# Pairing a nanobody loop with a strand of a DUF1488 protein

An exposed β-strand offers backbone hydrogen bonds that many sequences could satisfy, so a selective partner must also suit the side chains around it. In the DUF1488 domain-containing protein from Paraburkholderia, such a strand carried both aliphatic and charged residues and lay beside helices and a C-terminal tail. The starting nanobody paired with it mainly through its CDR3 loop.

Target sequence: MKRTYQHRGHTLDVSVETVCRTQEGAAAALDHIALLLISSDEKMPFASLRIDRAAGRAFASEAEALMGGYSVGSSIVDRLIDDGKWITEEIASAAP

Starting nanobody: EVQLVESGGGLVQPGGSLRLSCAASGFTDKNYSDSWVRQAPGKGLEWIGVIDSGGNTDYNPSLKSLVTISRDNSKNTLYLQMNSLRAEDTATYYCAREIIYDSGLLRISVTIWGQGTTVTVSS

Here is the predicted structure of the unmutated complex.
């Protein structure tokens, strides 16, 4: 699944990588990871991010992963524009 | 603000050598890895190599004999030394820094890219 968003002069390309995880005797489970590319107007993305739930947890759906990627991406762009700051531990802590 | 700025590109003759620099600013993280990547005109990205925050390096096997990656932590600057340059080494060269953030809620692996510096190898 892939979506392109525009946010305050930046392009947020969010895609979802889905991995099938099979554990001992358990039914197959799907883990979803958000892949985010942030660009403004160049040949190369300004930043690329791989976003997952922490500590062995995963997004439960493609929709949740997409929203996670968009939320992180829009927060990064907001901080760059409003505060002149990139990042980072705050955004990881405050994710939706 | 975090930023990577490449410099040192230009015109060089075949067989020549060139050292590229990548100045890093605004980063506060202790654990990261820095890479060089290049893109020849009309081609895809080609990975050159990586150096981690502890100074350990790894290289693209096809380029290993021609390149050396180093970092001067006192200057916050990453270097790419290239020797015995050929026309096929003509490309835009990018540096990149990868940082992992893990907050207990999200795990985010971030790669920051520089704008690139162009190297032209021509006689």
């Amino acid at each position: 699944m892939k979506r392109t968003y525009q946010h305050r002069g930046h392009t947020l390309d969010v895609s979802v990588e889905t991995v099938c995880r099979t554990q001992e005797g358990a039914a197959a489970a799907l883990d979803h990871i958000a892949l985010l590319l942030i660009s403004s107007d160049e040949k190369m993305p300004f930043a690329s991010l791989r976003i997952d739930r922490a500590a062995g947890r995963a997004f439960a759906s493609e929709a949740e992963a997409l929203m996670g990627g968009y939320s992180v991406g829009s927060s990064i762009v907001d901080r760059l524009i409003d505060d002149g700051k990139w990042i980072t531990e705050e955004i990881a802590s405050a994710a939706p | 603000e975090v930023q990577l700025v490449e410099s040192g590109g230009g015109l060089v003759q075949p067989g020549g050598s060139l050292r590229l620099s990548c100045a890093a600013s605004g980063f506060t993280d202790k654990n990261y890895s820095d890479s060089w990547v290049r893109q020849a005109p009309g081609k895809g990205l080609e990975w050159i190599g990586v150096i981690d925050s502890g100074g350990n390096t790894d290289y693209n096997p096809s380029l290993k004999s021609l390149v050396t990656i180093s970092r001067d932590n006192s200057k916050n600057t990453l270097y790419l030394q290239m020797n015995s340059l050929r026309a096929e080494d003509t490309a835009t060269y990018y540096c990149a820094r990868e940082i992992i953030y893990d907050s207990g809620l999200l795990r985010i692996s971030v790669t920051i890219w520089g704008q690139g510096t162009t190297v032209t190898v021509s006689s």

All structures and effects described here were computed, and remain plausible but untested predictions. Numbering is sequential along each chain and follows no antibody scheme. Every substitution was in the binder, and each variant was compared with the reference, the best design up to that point.

## Y101F

Y101 in CDR3 rested against target I87. Removing its hydroxyl was predicted to leave binding essentially unchanged. The phenylalanine met target T88 instead, and binder W113 lost a hydrogen bond to target S48. The hydroxyl seemed dispensable in this setting.

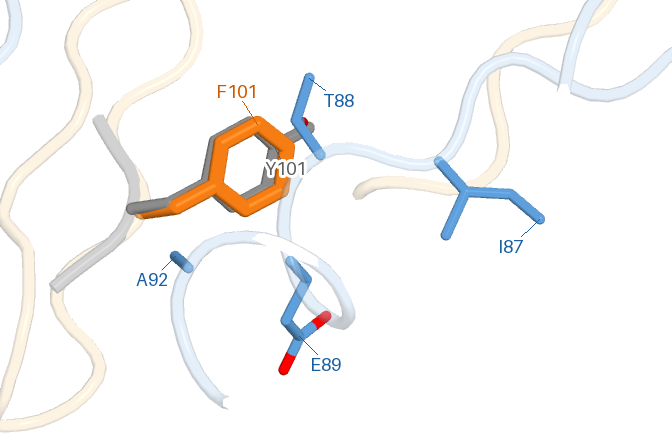
Y101F near target I87, T88 and E89, with the old side chain gray, the new one orange and target residues blue. Dashes in these pictures mark polar contacts in a single prediction; the text goes by what most predictions agree on, which may be fewer bonds.

## D102Y

Binder D102 only grazed target A54. Tyrosine here was predicted to impair binding. Its ring could not be placed reliably, leaving the cause unclear.

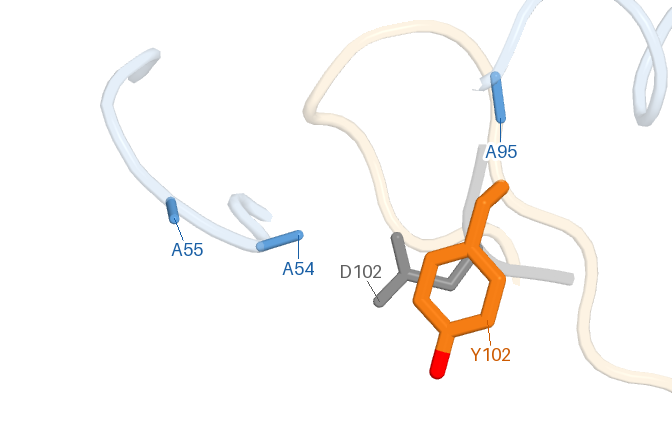
D102Y with target A54, A55 and A95.

## R107H

Binder R107 paired backbone to backbone with target D52. Histidine made little difference to predicted binding. The pairing, which needs no particular side chain, survived, although binder W113 lost its bond to target S48.

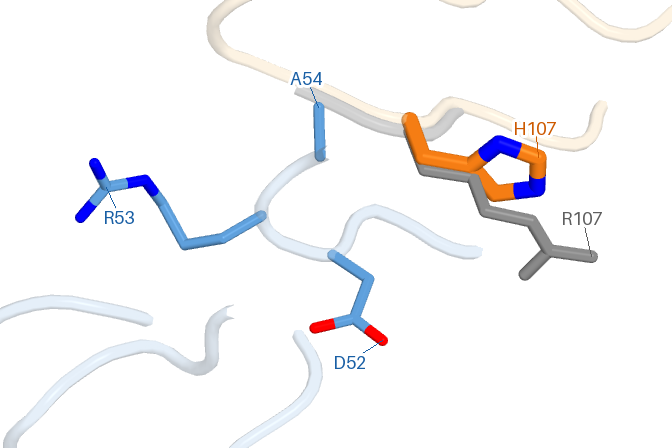
R107H beside target D52, R53 and A54.

## I112M

At the end of CDR3, I112 lay against target W86. With methionine, predicted binding stayed level. The longer chain also reached target F46 and A47, but that extra contact brought no evident benefit.

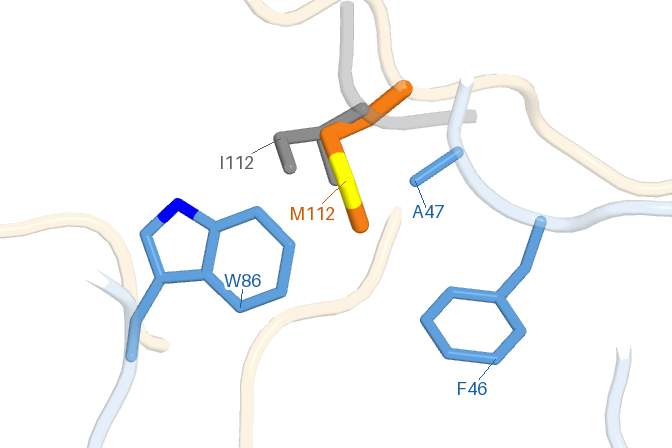
I112M with target F46, A47 and W86.

## S109D

Binder S109 shared a main-chain hydrogen bond with target R50. Aspartate was predicted to improve binding, and this variant became the reference. The contacts were unchanged. Attraction between the carboxylate and the arginine was a plausible cause, although no salt bridge was seen.

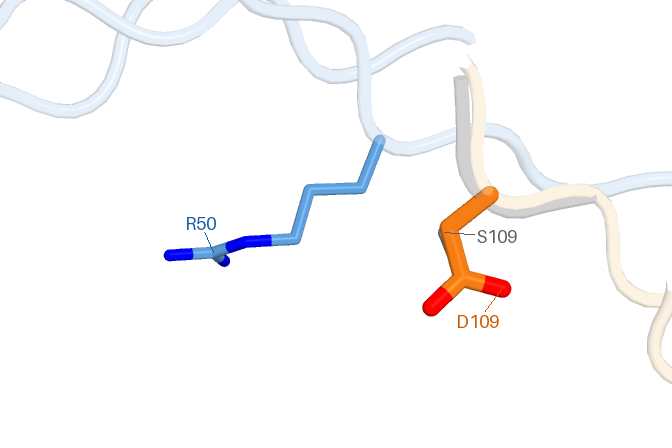
S109D opposite target R50.

## L105Q

Binder L105 touched target S93 and paired with the backbone of target A54. The change to glutamine was predicted to be neutral. Both contacts persisted, suggesting that leucine's hydrophobicity had contributed little.

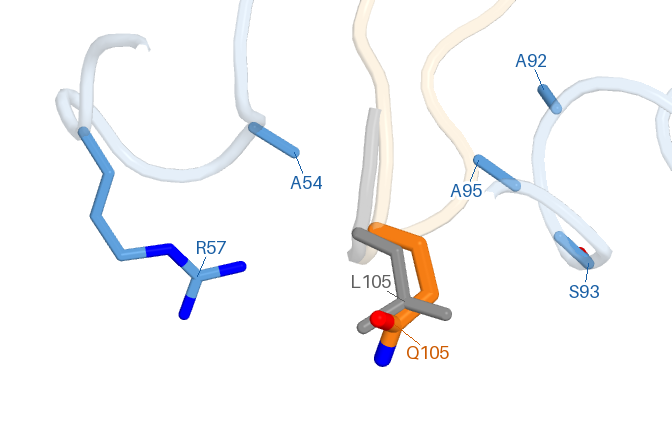
L105Q near target A54, A92 and S93.

## L105Y

The same leucine, with its contacts to target A54 and S93, was next replaced by tyrosine. This was predicted to improve binding and was carried forward alongside D109. Y105 lay against target R53 and the tail residues A94, A95 and P96, while its backbone bonded to target R53, A54 and A92. Binder S103 traded its contacts with target A92 and S93 for a hydrogen bond to target E89. The broad ring probably bridged strand and tail better than leucine or glutamine could.

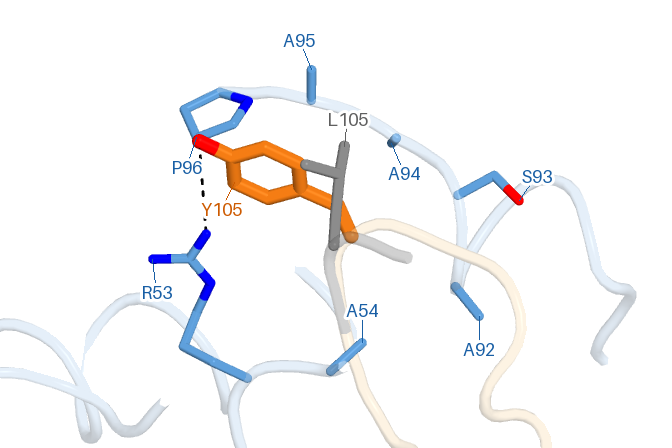
L105Y among target R53, A94, A95 and P96.

## G104P, Y105E and D109T

Binder G104 skimmed target A54, A92 and S93, while Y105 spanned strand and tail and D109 paired with target R50. Together, proline, glutamate and threonine were predicted to impair binding. The P104 backbone bonded to target R57 and T109 stayed paired, but E105 kept only the bond to target A54. Losing either the ring or the charge at 109 could have been responsible.

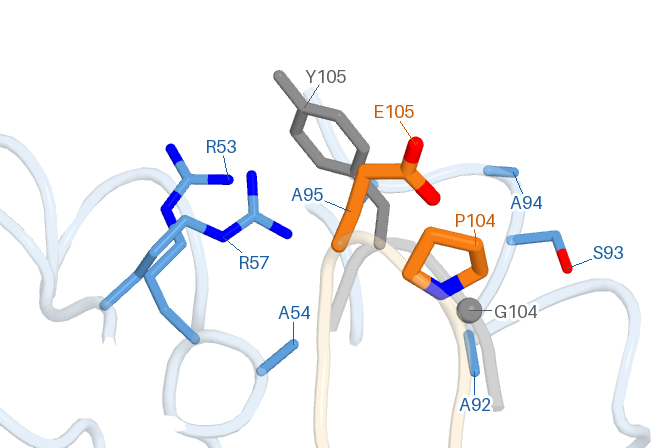
Y105E and G104P near target R53, A54 and R57.

## T111V

Binder T111 made a backbone hydrogen bond with target S48. Valine, similar in shape, neither improved nor impaired predicted binding appreciably. The bond remained, implying little role for the threonine hydroxyl.

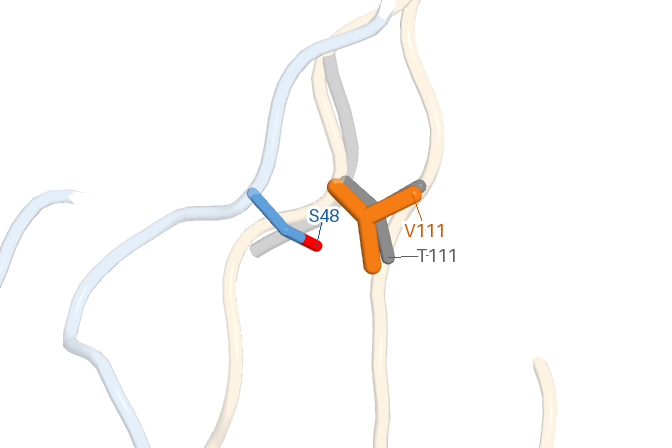
T111V opposite target S48.

## Y101R

In the current reference, Y101 lay along target I87, T88 and E89 and hydrogen-bonded to the I87 backbone. Arginine was predicted to impair binding. It lost both interactions with I87, and binder S103 released target E89. Since phenylalanine had been tolerated earlier, an aromatic ring probably suited this surface better than a flexible cation.

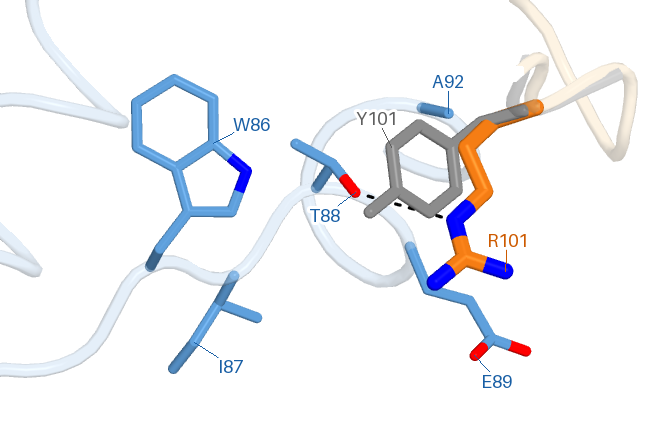
Y101R beside target I87, T88 and E89.

## L106I

Binder L106 nestled against target I51, F59 and A92, also bonding to the A92 backbone. Its isomer isoleucine was predicted to impair binding severely. Only the I51 contact survived, and neighbouring Y105 lost its hold on target R53. Branching closer to the backbone may have shifted this part of the loop.

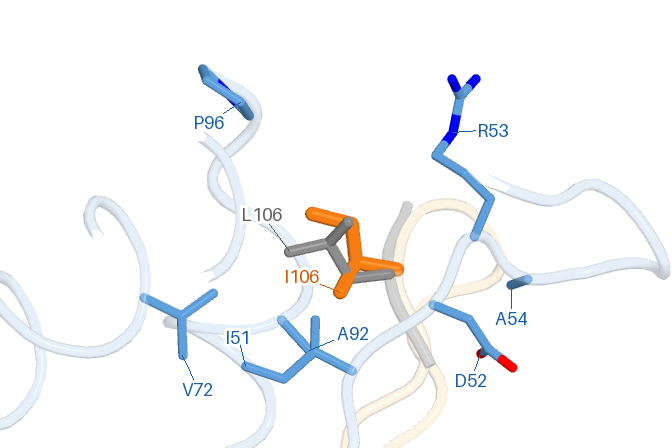
L106I with target I51, R53 and A92.

## Y105I, D109S and T111V

Binder Y105 contacted target R53 and the tail, while D109 and T111 paired with target R50 and S48. Substituting all three greatly impaired predicted binding. Strand pairing persisted, but I105 exchanged the ring's broad contacts for one with target S93. T111V alone had been neutral, which pointed to 105 and 109 without separating them.

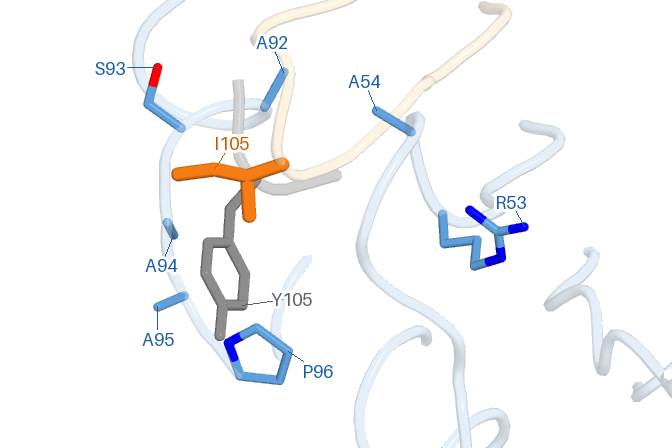
Y105I near target R53, S93 and A95.

## G104R, Y105H and V110A

Binder G104 had only glancing contacts, Y105 reached from target R53 to the tail, and V110 touched target L49 and W86. The combined substitutions were predicted to improve binding, and all three entered the reference.

R104 merely brushed target A54. H105 kept its backbone bond to that residue and lay against target S93, A94 and A95, while A110 retained only target L49. Elsewhere, binder framework residue V2 gained target L80 and K85, and G26 in CDR1 paired with the backbone of target W86. The smaller alanine may have let the nanobody settle differently, but no substitution was tested alone.

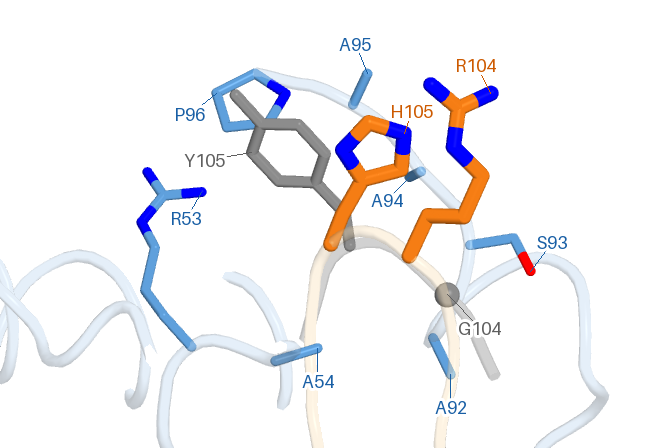
Y105H and G104R near target A54, S93, A94 and A95.

## D109T

Binder D109 still paired with target R50. Threonine, now introduced alone, was predicted to impair binding. The backbone bond held, so the missing negative charge was the likelier explanation.

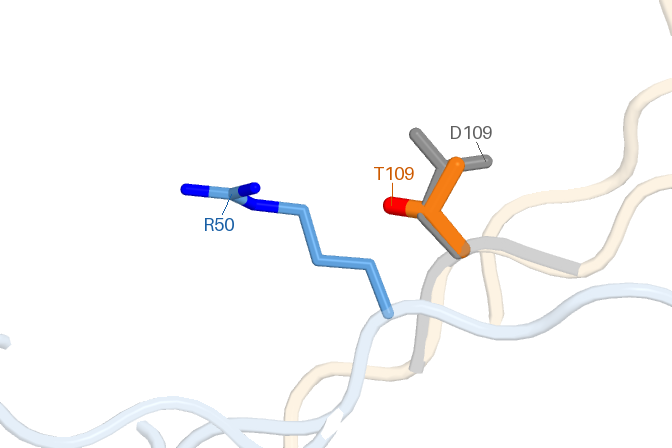
D109T opposite target R50.

## D109L

Leucine then replaced the same aspartate opposite target R50. It too impaired predicted binding, despite intact pairing and added contacts from binder L106 to target I51 and A95. Aspartate had thus outranked serine, threonine and leucine, consistent with an electrostatic preference.

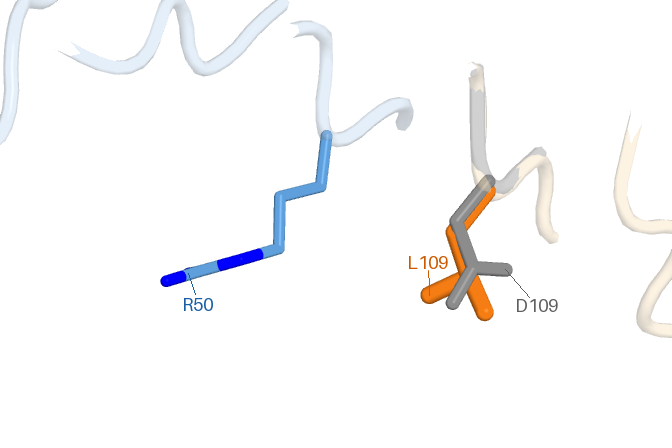
D109L beside target R50.

## I108D

Binder I108 sat among target L49, I51, V72 and A92, where strand met helices. Aspartate was predicted to impair binding sharply. It had no dependable modelled position, probably because burying a charge among nonpolar groups sacrifices hydration without compensation.

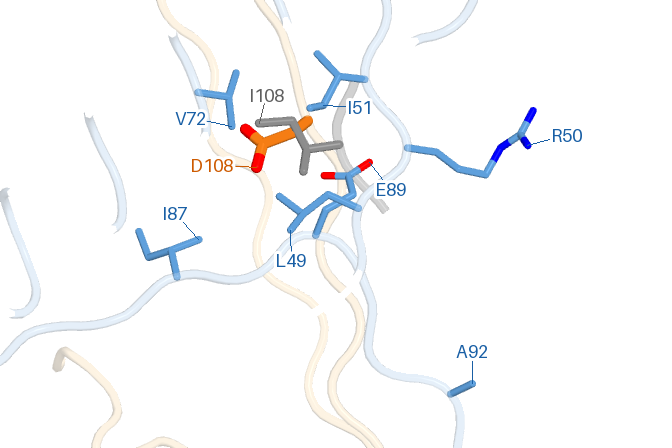
I108D with target L49, I51, V72 and A92.

## H105W, I108W and A110S

Binder H105 lay along target S93 to A95, I108 occupied the hydrophobic patch, and A110 touched target L49. A large impairment of binding was predicted for this combination. W105 shifted to target A95 and P96, W108 added target I91, and S110 added target W86, while binder S103 lost its bond to target A92. The bulky indoles may have displaced the loop, though the individual effects were unresolved.

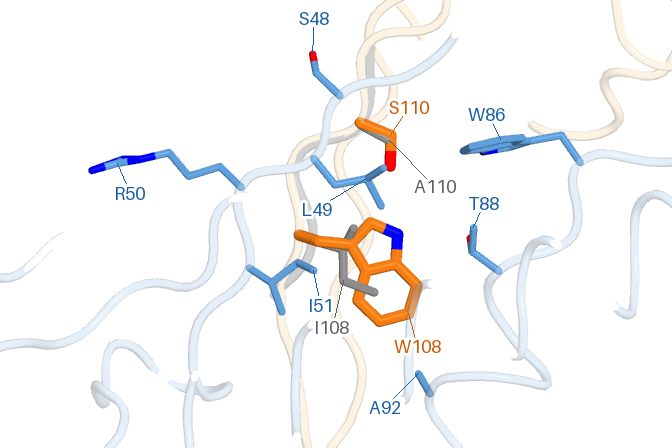
I108W and A110S near target L49, I51 and W86.

## G26H, H105Y and I108F

Binder G26 paired with target W86, H105 touched the tail, and I108 sat between strand and helices. This variant was predicted to impair binding. H26 exchanged the W86 bond for contacts with target G84, and binder V2 lost target K85. Y105 added a backbone bond to target R53, and F108 reached target I87. Tyrosine had served well at 105 before, making the other two substitutions the likelier causes.

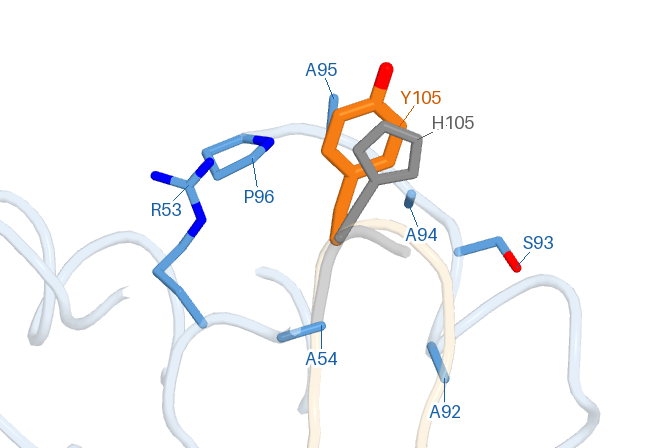
H105Y among target R53, A54, S93 and A95.

## D102N

Binder D102 made only marginal contact with target A54 and E89. Asparagine left predicted binding about the same. It formed no persistent target contact, although binder W113 regained its bond to target S48. The charge at 102 appeared unimportant.

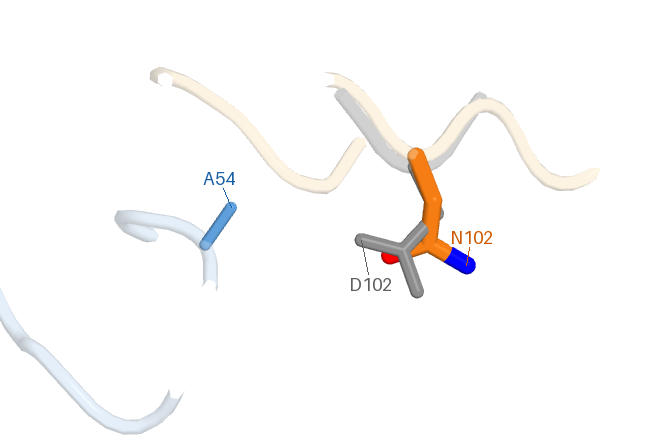
D102N near target A54.

## G104R, L105H, S109D and V110A together

The best design overall carried these four substitutions and was predicted to bind far better than the starting nanobody, with a confidently modelled interface.

Final sequence: EVQLVESGGGLVQPGGSLRLSCAASGFTDKNYSDSWVRQAPGKGLEWIGVIDSGGNTDYNPSLKSLVTISRDNSKNTLYLQMNSLRAEDTATYYCAREIIYDSRHLRIDATIWGQGTTVTVSS

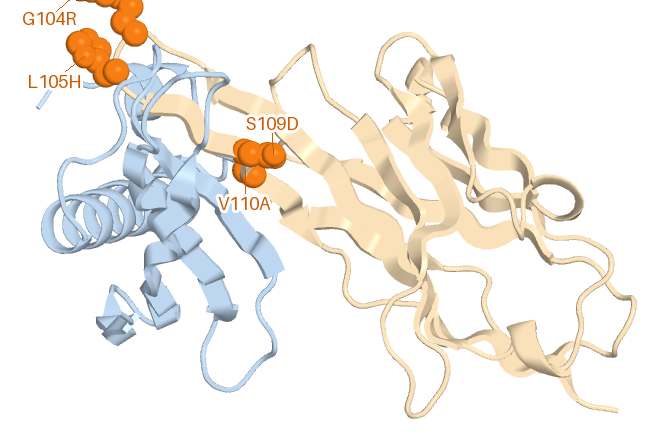
The final complex, with the target pale blue, the binder pale orange and the side chains that differ from the start as orange spheres.

The predictions favored a binder whose backbone at 105, 107, 109, 111 and 113 paired with target A54, D52, R50, S48 and F46. Along this strand they preferred leucine at 106 and isoleucine at 108 against the nonpolar surface, and aspartate at 109 opposite target R50. Rings suited the flanks, with an aromatic residue at 101 near target I87 and tyrosine or histidine at 105 against the tail. The best design also placed binder V2, G26, F27 and I112 around target W86, and carried R104 and A110, whose separate contributions were unknown.

Binder positions 107, 111 and 112 tolerated the substitutions tried. The predictions disfavored a charge at 108, β-branching at 106, arginine at 101, tyrosine at 102 and neutral residues at 109. Large aromatics at 108 were also suspect, although they were tested only in combination.